Side-chain edits in a minibinder against a FliN-like domain

The target was a flagellar motor switch protein FliN-like C-terminal domain-containing protein from Terriglobia, represented by this sequence: MALVDLTKQLAQQAILSATKEPPPPPPAGVGAVILAQIGAMQKALKDDEELIVLFQNAGERLRVMEIFLAAPQVAVLSGMDANRVLTRVISPVETLELVTKTVKVQPGAKPARVNLVTQKPKDSNAR

The starting design was a helical minibinder of 81 residues: SRRMLRELRRPRRMLREARRLEPRAARRLERVLDEYIAGEIGLEDFQFAGLRVYNTVPDPSEAEYFWQIFRAASDVMRRHQ

Predicted starting complex, target first:
């Protein structure tokens, strides 16, 4: 029982000692990091600014209004195409590429904020 | 415009039916629609608010029905800008 297990334990301890730092916590998933980045950008906005988030799809640009993490690996982007047609994109998070721009809104206009959703509210009919 | 209001009758009928499925979301979308008609918000503000309402509907089939109402209303508004 013990000798092989002890040898493994000692090797692991030697590796940890050589790095001199505790192992980092597991990283957040890619989707969560994307939303955190956009969230931080929006928190840094002035009251007369908004963040324009763009997704390129097949030669068309989608202005993203909501990013929903339907699962850790899958995002649903909702927004408008160039003709302001409401459009959804379902994408693996690993392939998402988003362009962000900070712009000023006109005086008196309310700046928009992209809605960042990690889960929907539970079904009220759920038991 | 009057033509826009006539074309909004269909999404409004669908919204009345949606009150039977998810009454809180339906009332919220109705308020956003009324704000647009009253000139209190523009098309982009309507679209942002509608997405927020749509996202509160937990059942996927009901959420899709709300999407169809929301898209239909948005399309009417877009055509009449």
């Amino acid at each position: 029982m013990a000798l092989v297990d002890l040898t493994k334990q000692l090797a692991q301890q030697a590796i940890l000692s050589a790095t001199k730092e505790p192992p980092p916590p597991p990283p957040a998933g890619v989707g969560a990091v994307i939303l955190a980045q956009i969230g931080a950008m929006q928190k840094a906005l002035k009251d007369d600014e908004e963040l324009i988030v763009l997704f390129q799809n097949a030669g068309e640009r989608l202005r993203v209004m909501e990013i929903f993490l339907a699962a850790p690996q899958v995002a649903v982007l909702s927004g408008m195409d160039a003709n302001r047609v409401l459009t959804r994109v379902i994408s693996p998070v690993e392939t998402l590429e988003l362009v962000t721009k900070t712009v000023k809104v006109q005086p008196g206009a309310k700046p928009a904020r992209v809605n960042l959703v990690t889960q929907k509210p539970k079904d009220s009919n759920a038991r | 415009s009057r033509r826009m209001l006539r074309e909004l009758r269909r999404p409004r009928r669908m919204l009345r039916e949606a009150r039977r499925l998810e009454p809180r979301a339906a009332r919220r979308l109705e308020r956003v629609l009324d704000e647009y008609i009253a000139g209190e918000i523009g098309l982009e503000d309507f679209q942002f608010a509608g997405l927020r309402v749509y996202n509160t509907v937990p059942d996927p089939s009901e959420a899709e029905y709300f999407w169809q109402i929301f898209r239909a209303a948005s399309d009417v508004m877009r055509r009449h800008q």

The site lay on the target's strands and adjoining loops, where the nonpolar Met65, Met80 and Leu86 were accompanied by the charged Arg63, Arg84 and Arg88. The binder met this surface with its third and fourth helices. All structures and outcomes came from computational prediction and scoring of the interface, and none was confirmed by experiment. Each variant carried one edit to the binder and was compared with the baseline, the best design up to that point.

The first edit, p.Phe70Tyr, added a hydroxyl to a ring in helix 4 that rested on the target's Leu86. Predicted binding was reduced. The variant could not be placed on the target with confidence, so any cost of bringing a polar group near the leucine remained conjecture.

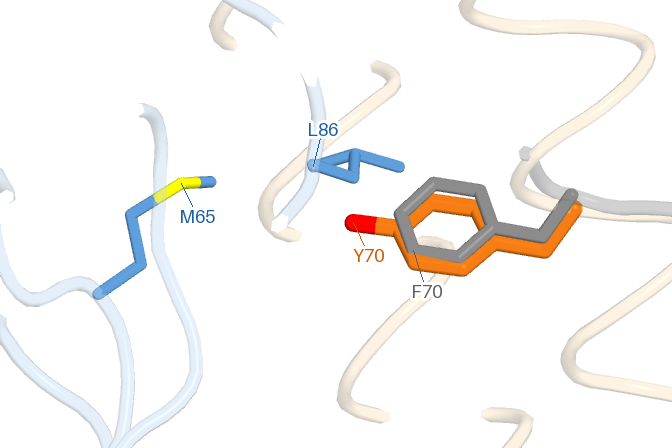
The p.Phe70Tyr edit near target Met65 and Leu86, with the old side chain gray, the new one orange and target residues blue. Throughout, dashed lines are the polar contacts of just the one model drawn; the text follows the consensus of the predictions, so the two can differ.

Trp67, also in helix 4, lay against the target's Leu86 and Arg88. With p.Trp67Gln, the design was far inferior by the score. No reliable arrangement of the complex emerged, but a small, polar glutamine probably could not replace the broad packing surface of the indole ring.

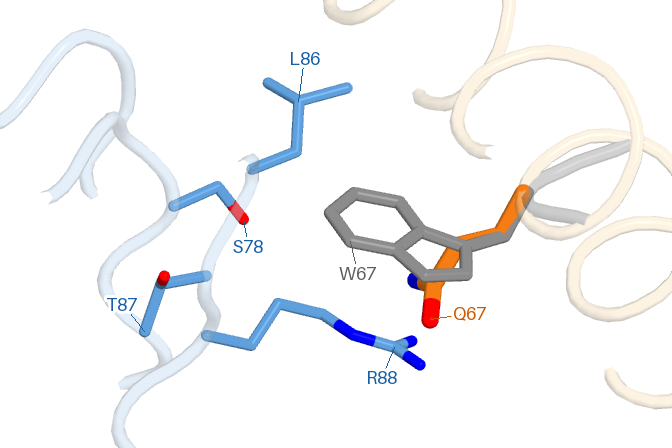
The p.Trp67Gln variant laid onto the earlier design's pose, with target Ser78, Leu86, Thr87 and Arg88.

The edit p.Ser74Trp greatly enlarged a helix 4 residue that touched the target's Leu86. This variant underperformed badly in silico, and its position on the target was uncertain. A space that accommodated serine may have been too tight for tryptophan.

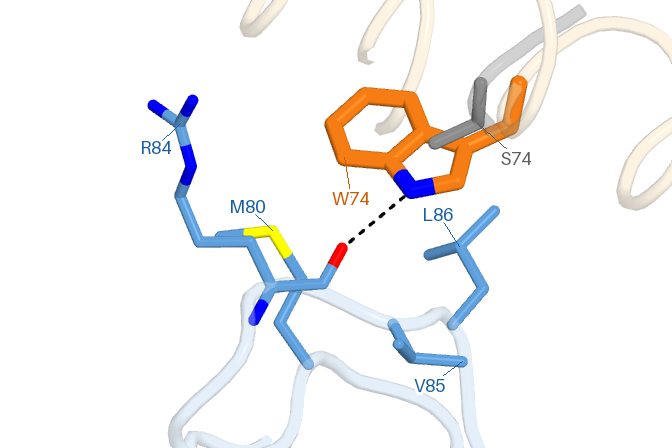
The p.Ser74Trp edit with target Met80, Arg84, Val85 and Leu86.

In helix 3, p.Arg52Met replaced an arginine that hydrogen-bonded to the backbone of the target's Arg113 and both bonded to and leaned on its Asn115. Predicted binding was greatly reduced, and the model gave no dependable contacts. Methionine kept much of the length but had no side-chain hydrogen bond donor, a likely source of the loss.

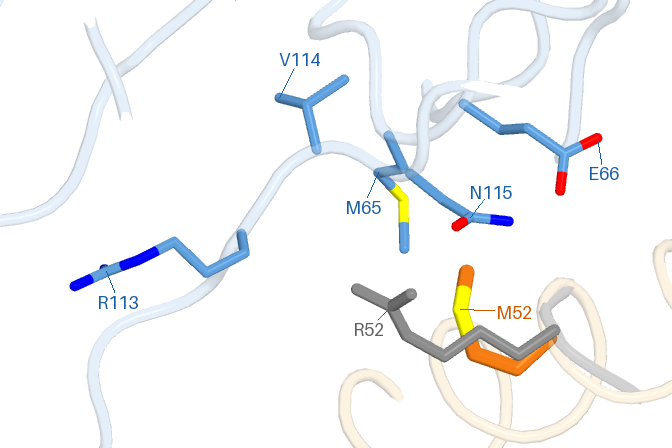
The p.Arg52Met edit with target residues including Arg113, Val114 and Asn115.

Leu43, in the same helix, rested against the target's Arg84. Shortening it through p.Leu43Val gave a variant that was inferior by the score. Its placement was unresolved, although valine's shorter reach and lower helix propensity were both plausible causes.

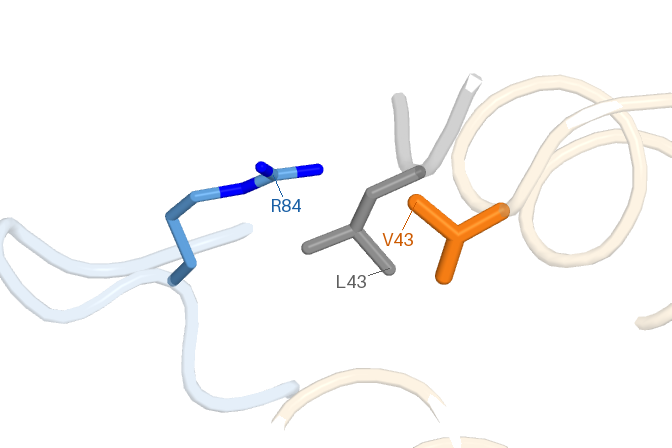
The p.Leu43Val edit beside target Arg84.

The edit p.Asn55Arg put a long, positive side chain in helix 3, where asparagine had touched only the target's Val117. Predicted binding was improved, and the variant replaced the starting design as the baseline. Arg55 retained that contact, reached the target's Glu66 and Phe68, and formed a salt bridge with Glu66. The added packing and charge pairing apparently outweighed a lost contact between binder Leu43 and target Arg84.

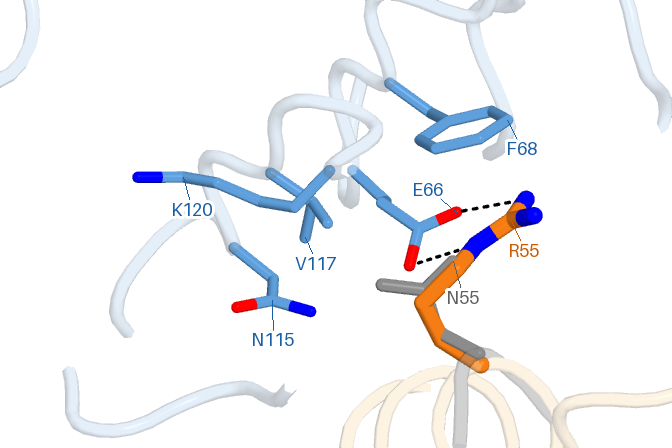
The p.Asn55Arg edit with target residues including Glu66, Phe68 and Val117.

Arg78 in helix 4 lay along the target's Arg84 and Val85. The p.Arg78Pro variant underperformed in silico. Pro78 made no consistent contact, binder Gln81 lost its hydrogen bond to target Arg84, and binder Phe48 parted from target Arg63. Besides removing a long side chain, proline may have distorted the end of the helix, since it lacks a backbone amide hydrogen.

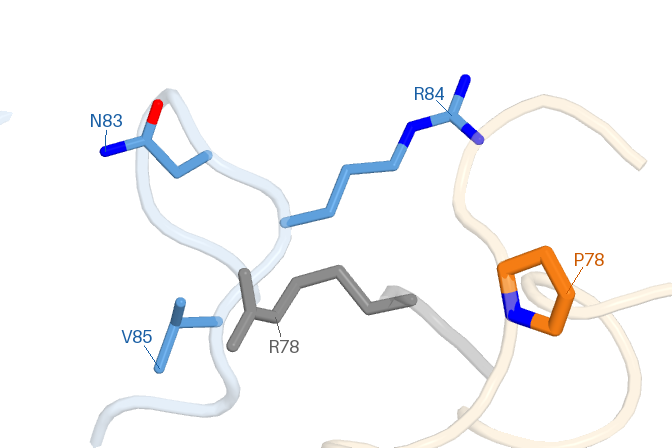
The p.Arg78Pro edit with target Asn83, Arg84 and Val85.

The edit p.Arg52Asp reversed the charge of the residue bonded to the target's Arg113 backbone and Asn115. The result was far inferior by the score. Asp52 had no stable partner, and two other interactions disappeared: binder Phe48 against target Arg63, and a hydrogen bond from binder Tyr54 to target Arg88. Aspartate was presumably too short, and it could not donate hydrogen bonds as arginine had.

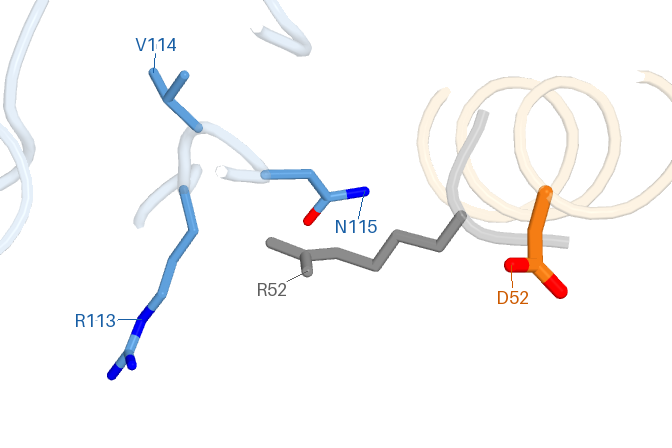
The p.Arg52Asp edit with target Arg113, Val114 and Asn115.

With p.Arg52Thr, a small, neutral hydroxyl side chain faced the same target partners, Arg113 and Asn115. Predicted binding was sharply reduced. Thr52 only grazed the target's Glu66 and Asn115. Binder Leu51 gained a contact with target Glu66, but binder Gln47, Phe48 and Tyr54 each lost an interaction. Polarity without arginine's reach seemed insufficient.

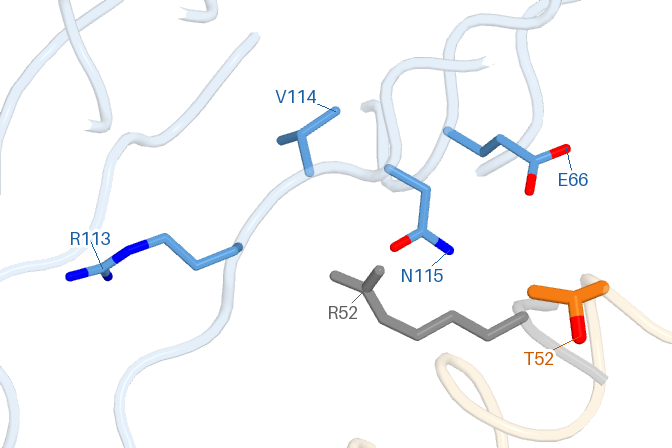
The p.Arg52Thr edit with target Glu66, Arg113, Val114 and Asn115.

The edit p.Phe70Leu exchanged the helix 4 ring on the target's Leu86 for a smaller aliphatic group. The variant outperformed the baseline in silico by a wide margin and was carried forward. Leu70 still touched target Leu86, and binder Leu43 regained target Arg84. These contacts hardly explained so large a gain. Leucine may have let the helices settle more comfortably than either phenylalanine or tyrosine did.

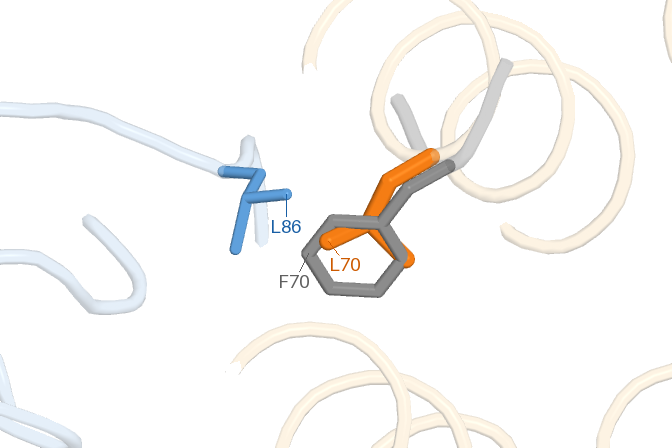
The p.Phe70Leu edit beside target Leu86.

Next, p.Leu43Trp enlarged the helix 3 residue lying on the target's Arg84. Predicted binding was essentially unchanged, and the edit was not kept. Trp43 covered target Met80 as well as Arg84, and binder Trp67 reached target Ser78. However, binder Gln47 lost its hydrogen bond to the target's Arg84 backbone and its contact with Leu86, so gains and losses may have cancelled.

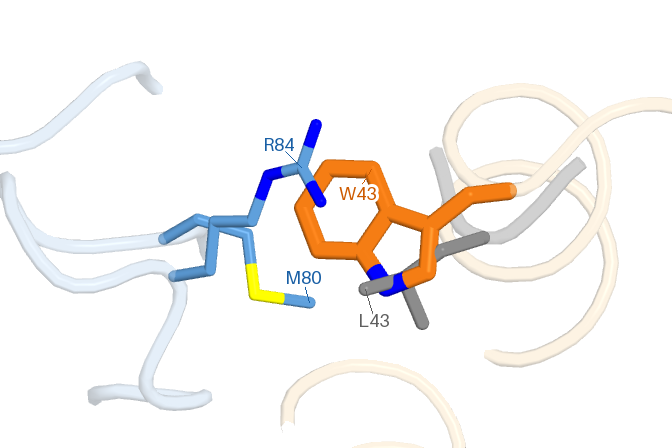
The p.Leu43Trp edit with target Met80 and Arg84.

The edit p.Arg78Phe placed an aromatic ring where arginine had met the target's Arg84 and Val85. This variant was inferior by the score. Phe78 touched target Asn83 and Arg84 but not Val85, while binder Leu43 and Gln47 lost their interactions with Arg84. Taken with the proline result, this suggested that a long, flexible side chain suited the position.

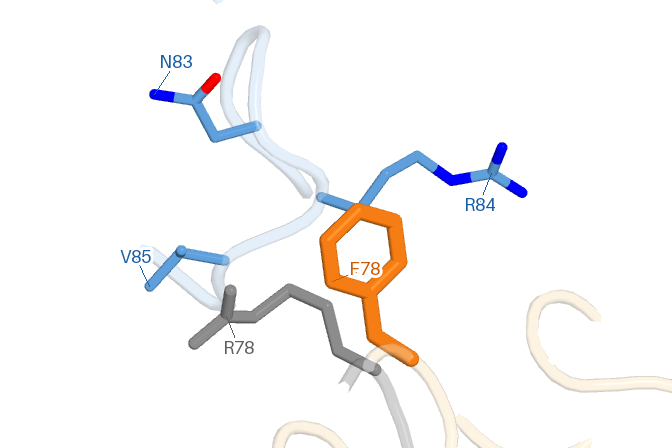
The p.Arg78Phe edit with target Asn83, Arg84 and Val85.

Arg55 contacted the target's Glu66, Phe68 and Val117 and paired its charge with Glu66. After p.Arg55Leu, predicted binding was greatly reduced. Leu55 touched the same residues without the salt bridge, and binder Gln47 and Arg52 lost their hydrogen bonds to the target backbone. Arginine's advantage over both leucine and asparagine therefore probably owed much to its charge.

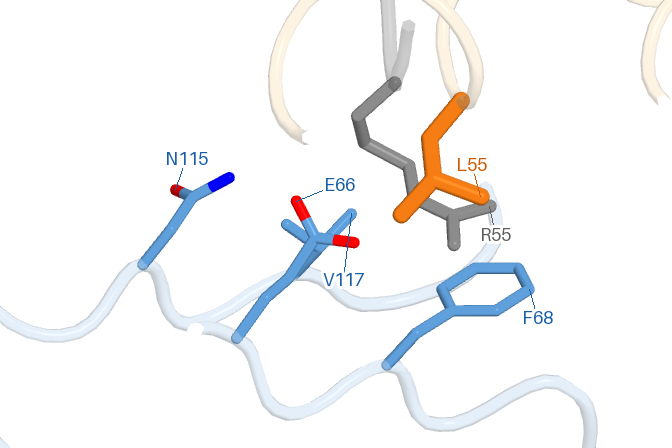
The p.Arg55Leu edit with target Glu66, Phe68, Asn115 and Val117.

In helix 3, p.Phe48Arg replaced a ring that sat against the target's Arg63, Met65 and Ala112. The variant underperformed in silico. Arg48 still reached Met65 and Ala112, but it brought a positive charge close to Arg63. Repulsion and the loss of a flat nonpolar surface were the likely costs.

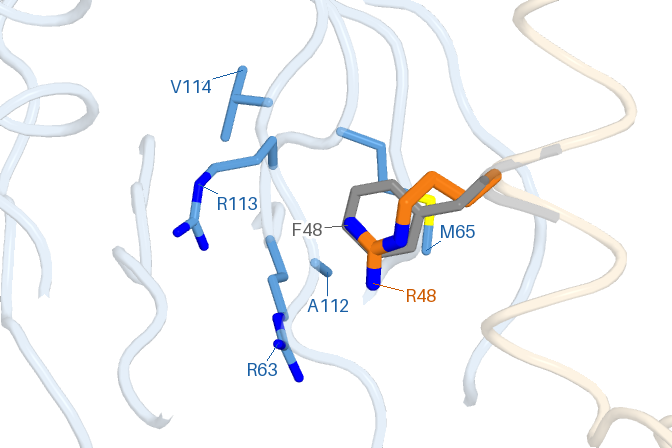
The p.Phe48Arg edit with target residues including Arg63, Met65 and Ala112.

Gln47 in helix 3 touched the target's Met65 and Leu86 and hydrogen-bonded to its Arg84 backbone. The p.Gln47Leu variant was superior by the score and became the baseline. Leu47 gave up the hydrogen bond and nestled among target Met65, Met80 and Leu86. Binder Leu43 reached Met80, and binder Glu44 gained contact with Met65 and a salt bridge to Arg84, although binder Leu70 left Leu86. A nonpolar side chain appeared to suit this hydrophobic patch better than an amide.

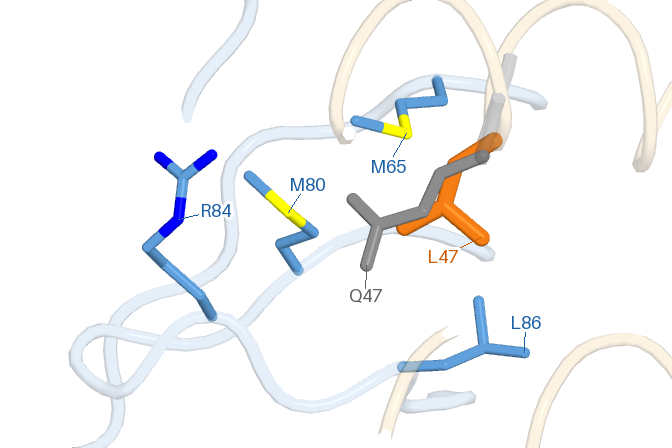
The p.Gln47Leu edit with target Met65, Met80, Arg84 and Leu86.

One helical turn along, Leu51 contacted the target's Met65, Ser78 and Leu86. With p.Leu51Phe, the design underperformed severely in silico. Phe51 kept those partners and added target Glu66 and Gly79, so lost contacts could not explain the result. The ring may have crowded a space better fitted to leucine.

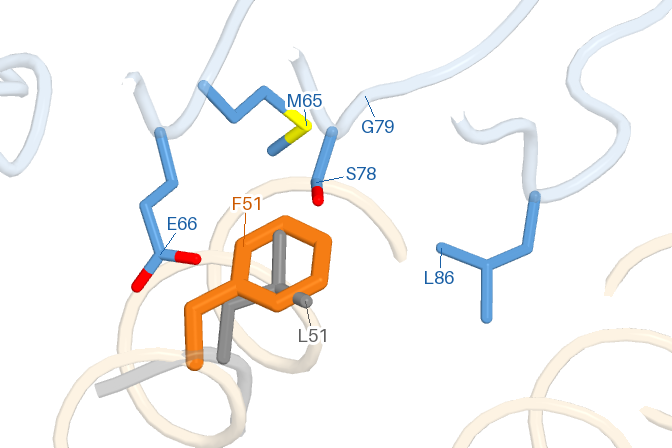
The p.Leu51Phe edit with target Met65, Glu66, Ser78, Gly79 and Leu86.

The edit p.Arg52Asp was then made in the current baseline, where arginine still bonded to the target's Arg113 backbone and Asn115. It was again far inferior by the score. Asp52 did hydrogen-bond to Asn115, but the backbone bond was gone, as were the contacts of binder Phe48 with target Arg113 and of binder Arg55 packing against target Glu66. Every replacement at position 52 was consistent with a need for a long hydrogen bond donor.

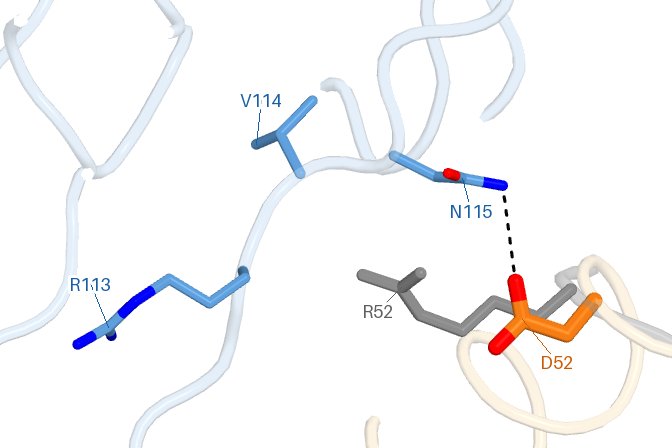
The p.Arg52Asp edit near target Arg113, Val114 and Asn115.

Leu43, now touching the target's Met80 and Arg84, was trimmed to a methyl group by p.Leu43Ala. Predicted binding was reduced. Ala43 made no persistent contact, and binder Glu44 lost both its contact with Met80 and its salt bridge to Arg84. As with valine, the side chain was probably too short, whereas the larger tryptophan had been tolerated.

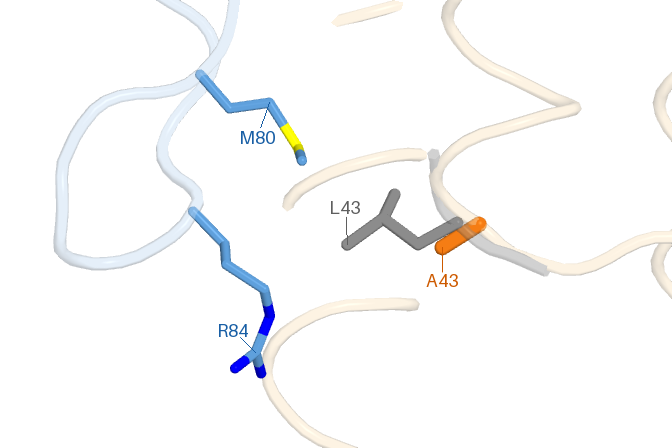
The p.Leu43Ala edit with target Met80 and Arg84.

The edit p.Leu51Gln introduced an amide where leucine lay against the target's Met65, Ser78 and Leu86. The variant was inferior by the score. Gln51 kept Met65 and hydrogen-bonded to Ser78 but lost Leu86, and binder Arg55 no longer packed against target Glu66. The new bond apparently did not repay the loss of nonpolar packing.

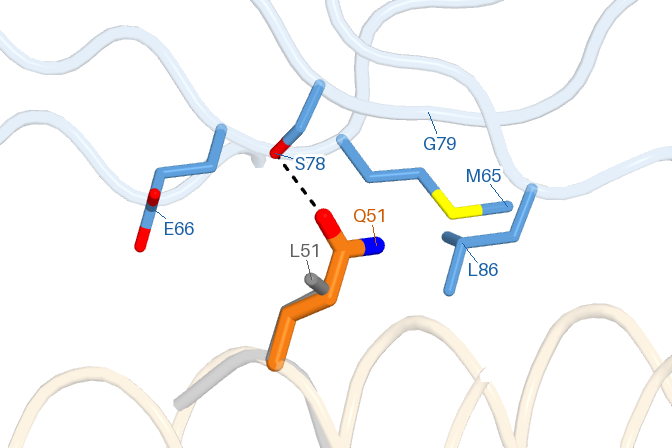
The p.Leu51Gln edit with target Met65, Glu66, Ser78, Gly79 and Leu86.

The best design overall carried p.Gln47Leu/p.Asn55Arg/p.Phe70Leu and was far superior to the start by the score, with a confidently predicted interface. Its sequence was: SRRMLRELRRPRRMLREARRLEPRAARRLERVLDEYIAGEIGLEDFLFAGLRVYRTVPDPSEAEYFWQILRAASDVMRRHQ

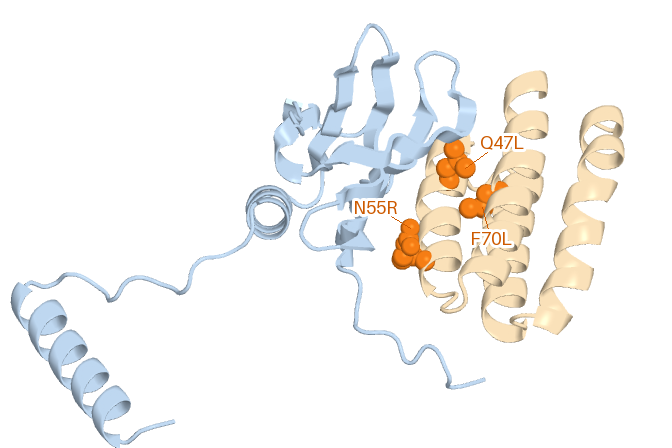
The final complex, with the target pale blue, the binder pale orange and side chains that differ from the start as orange spheres.

Taken together, the predictions favored a binder whose third helix laid nonpolar side chains over the target's Met65, Met80 and Leu86. This meant leucine at binder positions 47 and 51, phenylalanine at 48, and a residue at least as large as leucine at 43. Polar interactions flanked that core: binder Glu44 paired with target Arg63 and Arg84, binder Arg52 bonded to the target's Arg113 backbone and Asn115, and binder Arg55 paired with target Glu66.

On the fourth helix, the predictions favored Trp67 across the target's Leu86 and Arg88, leucine over an aromatic ring at 70, serine over tryptophan at 74, and Arg78 along the target's Arg84 and Val85. Binder Glu64 and Gln81 engaged target Arg88 and Arg84, respectively, but were never varied.

The changes most to be avoided, by the score, were replacing binder Arg52, exchanging Trp67 for glutamine or Arg55 for leucine, and adding bulky rings at 51 or 74. Smaller penalties came with a positive charge at 48, an amide at 51, a short side chain at 43, tyrosine at 70, and proline or phenylalanine at 78.